The starting design was a nanobody (VHH) of 119 residues, modelled against the zinc-dependent sulfurtransferase SufU, which it met with CDR2, CDR3 and part of its framework.

Target sequence: MQLDDLYRQVIMDHYQHPRNQGRIEGDALSIDMKNPTCGDEITLQLQIEDNIVKDVRFKGVGCSISMASASMMTEAIKGKTVEEALILSEEFRKMMKGEEVDDEELGDLESLAGVSKFPARIKCATLAWHAFERSAK

Starting design: EVQLLESGGGLVQPGGSLRLSCAASGRSISEYLMAWFRQAPGKERELVSEILQEGPTYYADSVKGRFTISRDNSKNTLYLQMNSLKPEDTAVYYCNALNLGRRDPSEYWGQGTLVTVSS

Structure prediction before any mutation:
Amino acid sequence: MQLDDLYRQVIMDHYQHPRNQGRIEGDALSIDMKNPTCGDEITLQLQIEDNIVKDVRFKGVGCSISMASASMMTEAIKGKTVEEALILSEEFRKMMKGEEVDDEELGDLESLAGVSKFPARIKCATLAWHAFERSAK
Amino acid sequence: EVQLLESGGGLVQPGGSLRLSCAASGRSISEYLMAWFRQAPGKERELVSEILQEGPTYYADSVKGRFTISRDNSKNTLYLQMNSLKPEDTAVYYCNALNLGRRDPSEYWGQGTLVTVSS
Repeated sequence: MQLDDLYRQVIMDHYQHPRNQGRIEGDALSIDMKNPTCGDEITLQLQIEDNIVKDVRFKGVGCSISMASASMMTEAIKGKTVEEALILSEEFRKMMKGEEVDDEELGDLESLAGVSKFPARIKCATLAWHAFERSAK
Repeated sequence: EVQLLESGGGLVQPGGSLRLSCAASGRSISEYLMAWFRQAPGKERELVSEILQEGPTYYADSVKGRFTISRDNSKNTLYLQMNSLKPEDTAVYYCNALNLGRRDPSEYWGQGTLVTVSS
């Protein structure tokens, strides 16, 4: 299996079998975000306790890239401190700019590296991360 | 290395239908995430619909239930069936082929076909 084929399969897996899709019951931060270019929209819910992302869920409608990115993000930030999650958000933003990043930190998110070359799709990949950043500030 | 040529645009009344075709040459469309974008005058290009290499589809809210994306790999052609057309659907429609490989990412665009929905 070629590395590029593996990356495509990771994206497809997250799109078809999204992690953390749903709602948080009880008290949670809730942020709605829309991508006006693609019509994608997401509701992100966070349960933060002692500066740790204890639970995170998302719901939404969007293209394959935006939904896969949301799934990957929720999986990557769950259990992290808010500060650690914000650092990861900055690494992801660097990858979307085509800059060098620490691949070890990104995990499945690395499969989205190719999106940096396609401006029409960058906003798709970043939607969930913008929602997280707004909720964490 | 793939060439995309759209056809099927034209002038249609509100409520009418059109079927767009995107004939590809050079490589198989089965290798790409295929999509339709559109651009109305003075607006940014927007994603209308996509179909993944594995088959799943996506539609923008503004067209969901009215438009259907499909492909015929044997004819190397992508289609967009557009029903219940509205004046807001007036735009140049573009075919797009995307490979998101980290080492060899590639994207190709057609030249576009104009759809005008007007009474």

Residues were numbered sequentially along each chain, without an antibody numbering scheme. CDR2 lay across target C63, S64 and R121 and reached the helix bearing R8, M12 and Y15. CDR3 stretched from target D4 and Y7 to F118, while framework residues F37, E44 and L47 touched target A120, T37 and C63, respectively. All structures and changes in binding were computed, and none was measured. Each candidate was made from the best design so far, called the reference, and compared with it.

## Candidate 1: E50I

Isoleucine replaced E50 in CDR2, which had rested against target C63, hydrogen-bonded to the backbone and side chain of S64, and formed a salt bridge with R121. Predicted binding deteriorated sharply. No reliable pose emerged, probably because a hydrocarbon side chain could supply neither the hydrogen bonds nor the charge.

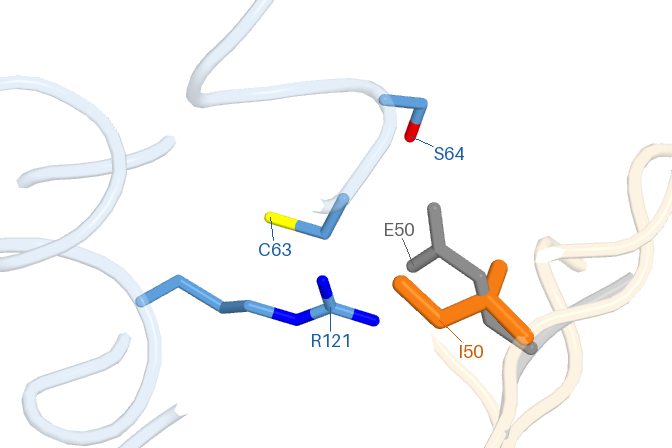
E50I laid onto the reference pose, with the old side chain in gray, the new one in orange and target C63, S64 and R121 in blue. These views use one predicted model apiece and draw its polar contacts as dashes; the description keeps to bonds found in a majority of the models.

## Candidate 2: E50A

The same glutamate, the partner of target S64 and R121, was shortened to alanine. The predicted outcome was a large loss of affinity, and the binder could not be placed with confidence. Since alanine was unlikely to crowd the site, the missing carboxylate seemed the better explanation.

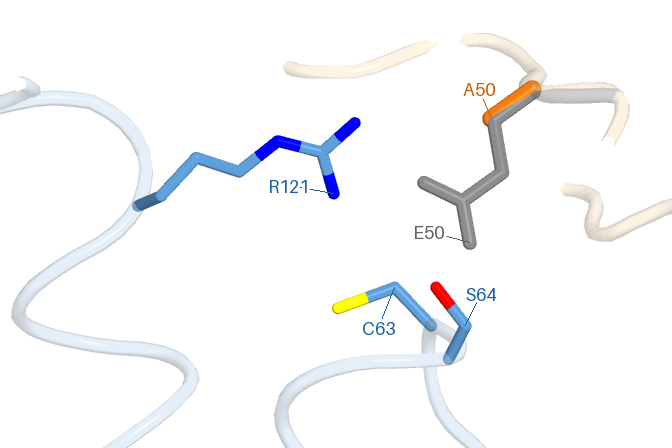
E50A laid onto the reference pose beside target C63, S64 and R121.

## Candidate 3: N99D

In CDR3, N99, which only grazed target F118, became aspartate. Modelled binding improved, and N99D was carried forward. D99 remained just as peripheral, but binder E44 gained a salt bridge with target K123, and binder R102 lost its hydrogen bond to target Y7. The added negative charge may have suited the basic residues around target F118, although no direct contact explained the gain.

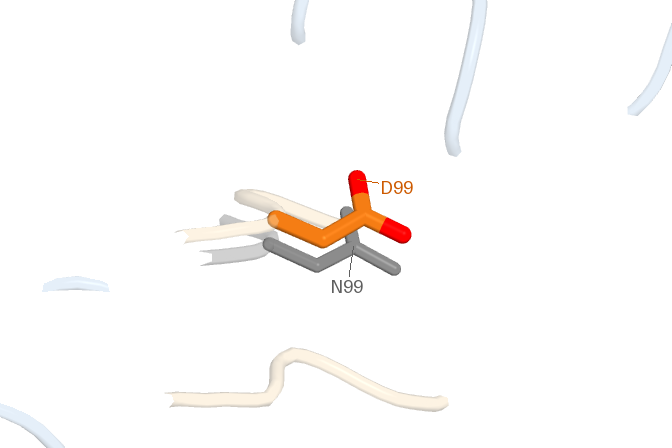
N99D, with no target residue near enough to be drawn.

## Candidate 4: G101Q/R102S/R103K

Three consecutive CDR3 residues changed. G101 had brushed target D4, the backbones of R102 and R103 had hydrogen-bonded to it, and R102 had also leaned on target Y7. The variant showed reduced predicted binding. K103 kept the backbone bond and packed against target D4, but Q101 and S102 scarcely reached that residue. The contacts lost at position 102 were a plausible cause, though that substitution was not tested alone.

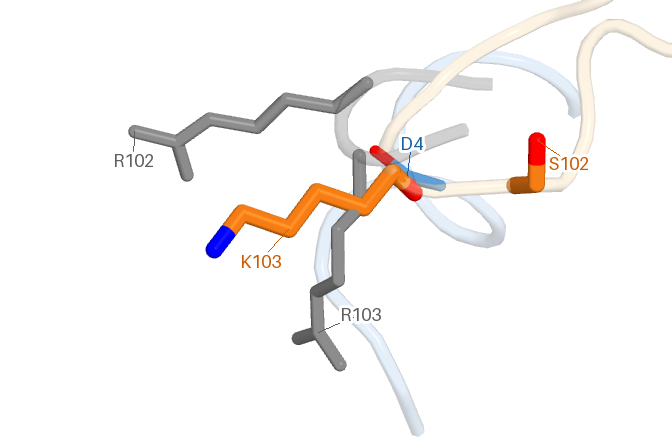
R102S and R103K near target D4, with the old binder laid onto the new pose.

## Candidate 5: E50Y

Tyrosine took the place of binder E50, which had engaged target C63, S64 and R121. The computed effect on binding was strongly unfavorable, and no dependable pose was found. A hydroxyl on a bulky, neutral ring apparently could not stand in for the carboxylate.

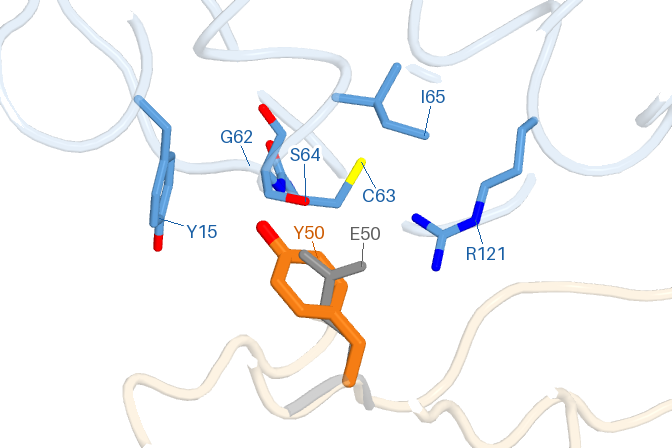
E50Y laid onto the reference pose among target Y15, G62, C63, S64, I65 and R121.

## Candidate 6: L52W/L98A/R102L

Before these substitutions, binder L52 had touched target M12, Y15 and S64, binder L98 had met F118, and binder R102 had contacted D4 and Y7. The resulting binder was expected to grip about as firmly as the reference, which was retained.

W52 spread over target R8, I11, M12 and S64, hydrogen-bonding to the last, and A98 still reached F118. L102 kept the backbone bond to target D4 and packed against L3, Y7 and A113, suggesting that arginine was not essential there. Losses elsewhere, including the hydrogen bond from binder Y58 to target D40, may have offset the new packing.

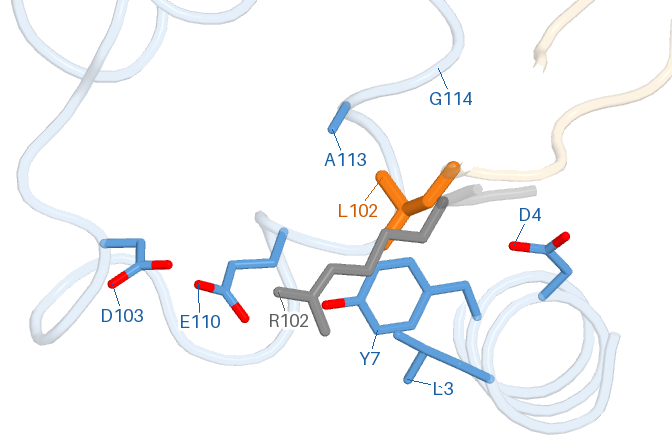
R102L with nearby target residues, including L3, D4, Y7 and A113.

## Candidate 7: E50S/D99S/R102Y

This candidate altered binder E50, the partner of target S64 and R121, along with D99 at the edge of target F118 and R102 beside target D4 and Y7. Predicted binding fell far below that of the reference, and the pose was uncertain. The earlier single substitutions made E50S the likeliest cause, without excluding the other two.

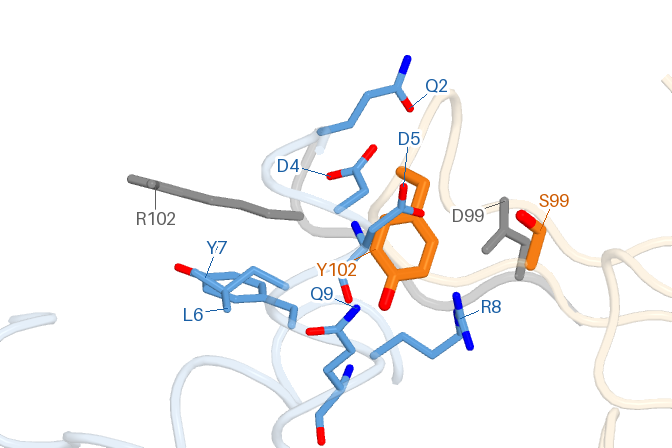
R102Y and D99S laid onto the reference pose, with target residues including D4, Y7 and R8.

## Candidate 8: A35F/Y58F/R103K

Binder A35, in CDR1, had barely reached target R121. Binder Y58 had hydrogen-bonded to target D40 and the C38 backbone while lying against G62 and C63, and the backbone of binder R103 had bonded to target D4. A loss of affinity was predicted.

F58 packed against target V61, G62 and C63 but made no hydrogen bonds, F35 pressed on R121, and K103 kept its backbone bond. The salt bridge from binder E44 to target K123 disappeared, as did framework packing by F37 on target A120 and by L47 on R121. Either the missing hydroxyl or crowding by F35 could have been responsible.

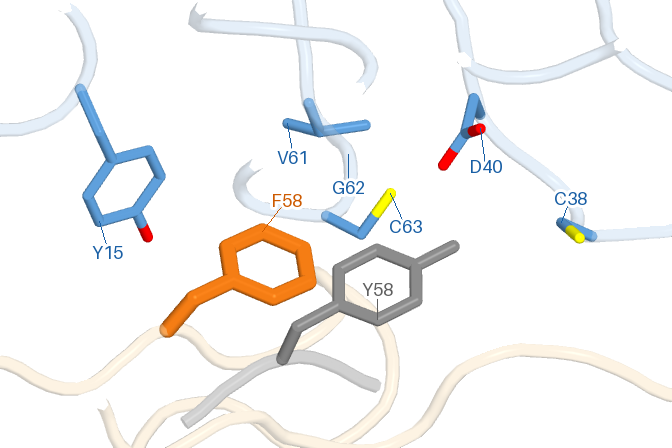
Y58F among target Y15, C38, D40, V61, G62 and C63.

## Candidate 9: P56N

Asparagine replaced P56, a CDR2 residue in only glancing contact with target Y15. Binding improved in the model, and this candidate became the reference. N56 packed against target Y15, although binder L100 lost its packing with target F118. Removing the proline ring may have freed the loop to settle against the helix.

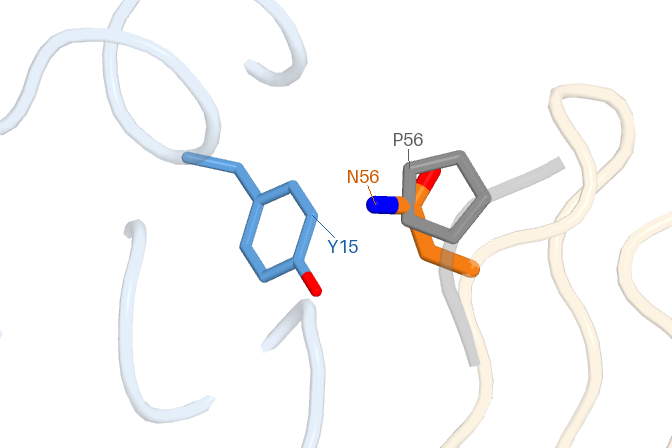
P56N beside target Y15.

## Candidate 10: Y58S/L98M/P105L

Binder Y58 had bonded to target C38 and D40 and covered G62 and C63. In CDR3, L98 had touched target F118, and P105 had lain against G114, K117 and F118. With all three replaced, the variant showed greatly reduced predicted binding. No trustworthy pose remained, perhaps because two separate patches were disturbed at once, and the cost could not be assigned to one substitution.

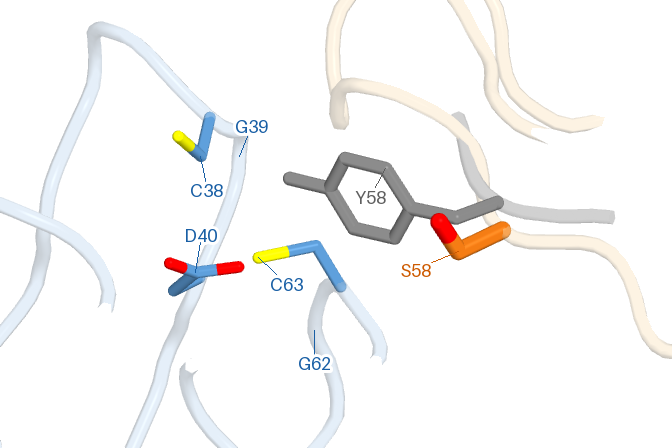
Y58S with target C38, G39, D40, G62 and C63.

## Candidate 11: L52T/G101S/S106A

Binder L52 had packed against target M12, Y15 and S64, whereas G101 had only skimmed target D4, Y7, R8 and I11, and S106 had skimmed F118. The computed effect was favorable, and all three substitutions were carried forward.

T52 retained only target M12, S101 packed against D4, and A106 stayed marginal. Binder Q53 and L100 gained packing with target R8, as did binder L98 with R121, while L100 left target I11 and I65. A smaller residue at 52 may have let the loops reseat, but its share of the gain was not isolated.

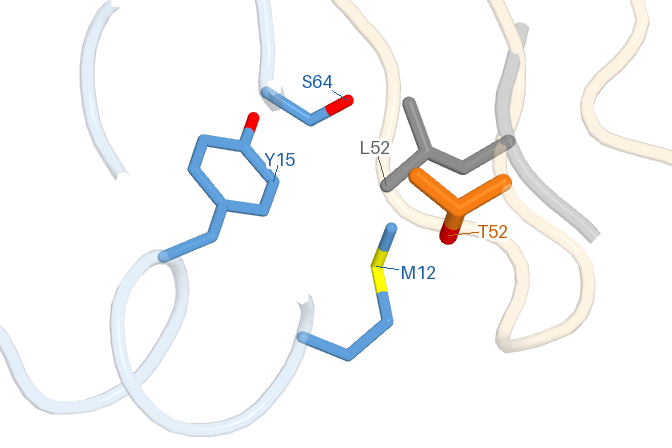
L52T beside target M12, Y15 and S64.

## Candidate 12: T52W

The newly introduced T52, resting on target M12, was enlarged to tryptophan. This yielded a binder predicted to hold the target less firmly. W52 made the same contacts as in candidate 6, but binder E50 lost its packing with target C63, N56 its packing with target Y15, and Y58 its bond to the target C38 backbone. In both candidates, the large ring seemed to gain contacts at its neighbors' expense.

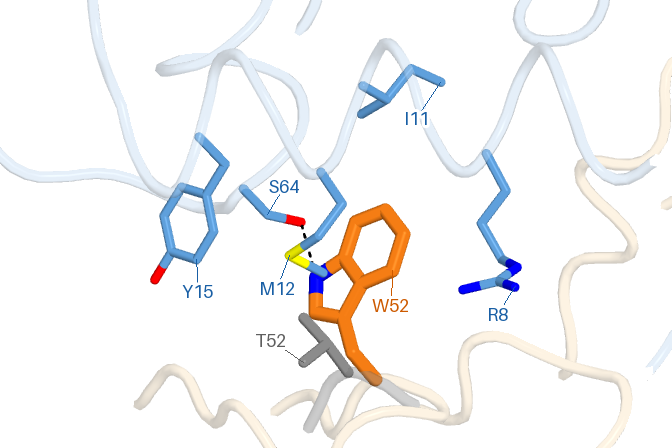
T52W among target R8, I11, M12, Y15 and S64.

## Candidate 13: E54R

This substitution reversed the charge of binder E54, which had formed a salt bridge with target R8. Modelled binding deteriorated greatly. R54 packed against target Q16 and hydrogen-bonded to it, while target R8 lost the salt bridge and its contacts with binder Q53 and L100. Repulsion between the arginines probably unsettled the whole cluster.

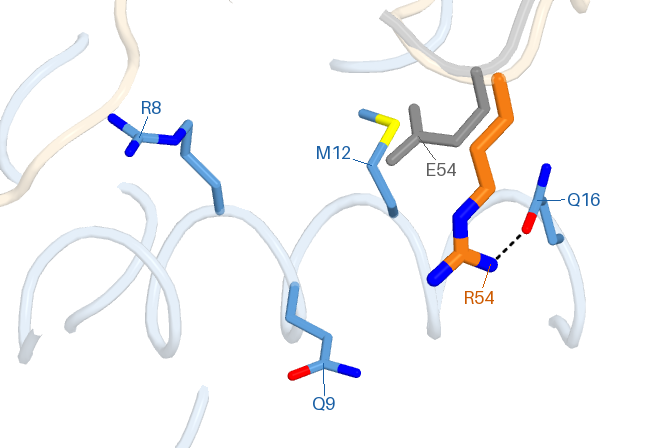
E54R with target R8, Q9, M12 and Q16.

## Candidate 14: T57I/D104N

Binder T57 had lightly touched target Y15, and binder D104 had made no persistent contact with the target. The prediction was a gain of affinity, and both substitutions entered the reference. I57 and N104 were as peripheral as their predecessors, so the contacts did not explain the improvement.

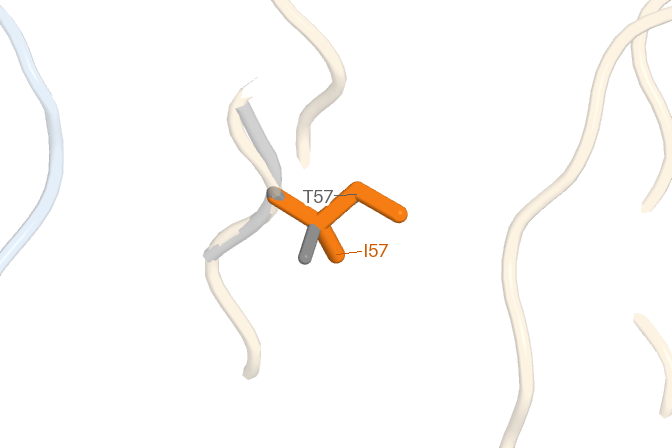
T57I, with no target residue close enough to appear.

## Candidate 15: N56L/L98E

In the reference, binder N56 packed against target Y15 and hydrogen-bonded to Q16, while binder L98 lay against target F118 and R121. With both replaced, predicted binding suffered severely.

L56 touched target Y15 and Q16 without the hydrogen bond. E98 kept its packing partners and added a salt bridge with target R121, which lost contact with binder L47. The bridge may not have repaid the cost of burying another carboxylate near binder E50, though the bond lost at 56 could also have mattered.

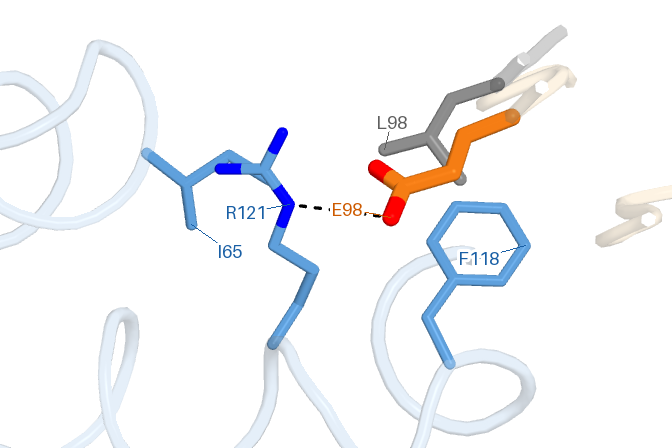
L98E beside target I65, F118 and R121.

## Candidate 16: L33S/N56I/I57W

Binder L33, in CDR1, had sat at the fringe of target S64, I65 and R121. Binder N56 had engaged target Y15 and Q16, and I57 had grazed Y15. The calculated effect on binding was highly unfavorable.

S33 had no lasting contact, I56 packed against target Y15 and Q16 without hydrogen bonding, and W57 remained marginal. Binder D61 also came near the like-charged target E41. As in candidate 15, a hydrophobic residue at 56 accompanied a large loss, which suggested a preference for a polar group without establishing it.

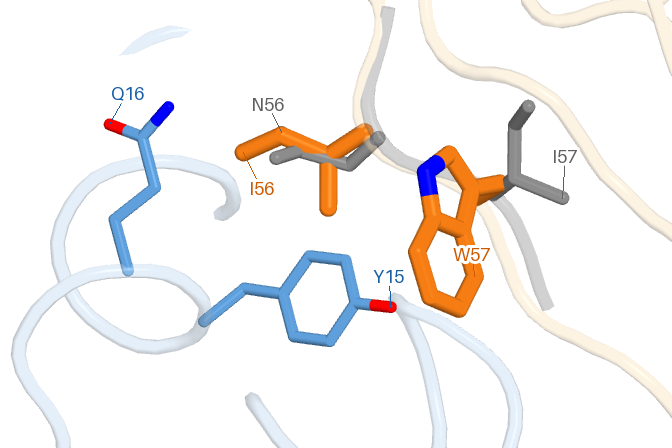
N56I and I57W beside target Y15 and Q16.

## Candidate 17: E50I/Y58S

Two CDR2 residues changed together: E50, bonded to target S64 and R121, and Y58, bonded to target C38 and D40. The binder was predicted to grip far less firmly than the reference and had no well-defined pose. E50I alone had done likewise in the starting design, so little could be inferred about Y58S.

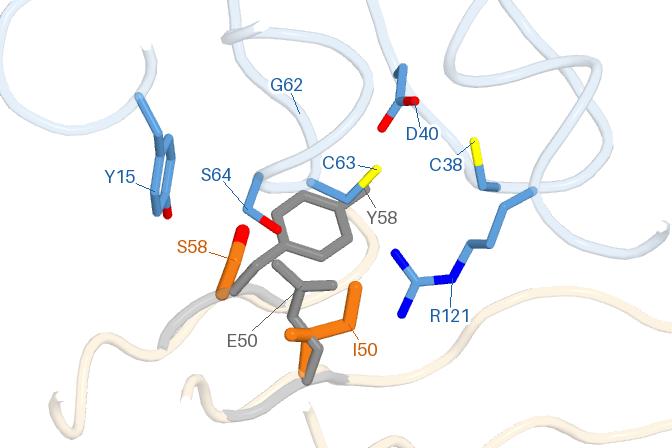
Y58S and E50I laid onto the reference pose, with target residues including C38, D40, C63, S64 and R121.

## The final design

The best design overall was candidate 14, which carried L52T/P56N/T57I/N99D/G101S/D104N/S106A. Its interface was modelled with confidence, and its predicted binding was far better than that of the starting design.

Final design: EVQLLESGGGLVQPGGSLRLSCAASGRSISEYLMAWFRQAPGKERELVSEITQEGNIYYADSVKGRFTISRDNSKNTLYLQMNSLKPEDTAVYYCNALDLSRRNPAEYWGQGTLVTVSS

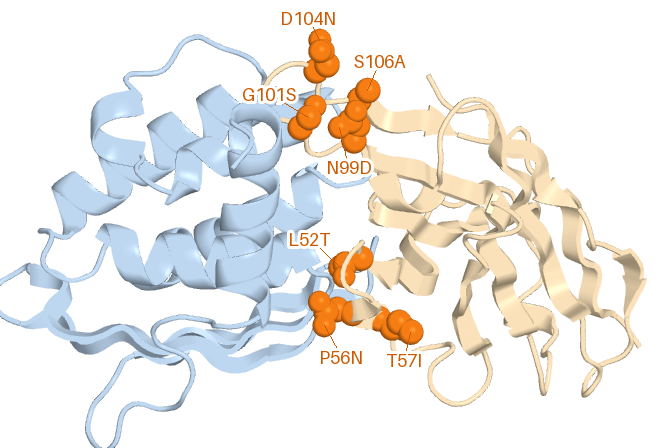
The final complex, with the target in pale blue, the binder in pale orange and the side chains that differ from the start as orange spheres.

## What the target favored

The predictions most clearly favored two glutamates in CDR2: E50, facing target S64 and R121, and E54, paired with target R8. Every replacement of the first was very costly, as was reversing the charge of the second. Tyrosine at binder position 58, offering a ring to target G62 and C63 and hydrogen bonds to C38 and D40, also appeared preferable, although it was changed only in combination. Along the target helix, threonine did better than tryptophan at binder position 52, and asparagine did better than proline at 56.

In CDR3, the favored design placed nonpolar L98, L100 and P105 around target F118 and held target D4 through the backbone at positions 102 and 103. Aspartate was preferred to asparagine at 99, for no clear structural reason. Beyond preserving the two glutamates, the predictions argued against great bulk at 52 and, more tentatively, against aliphatic side chains at 56, a charge at 98 and a very short side chain at 102. They favored modest changes around an intact polar core over new contacts made at its expense.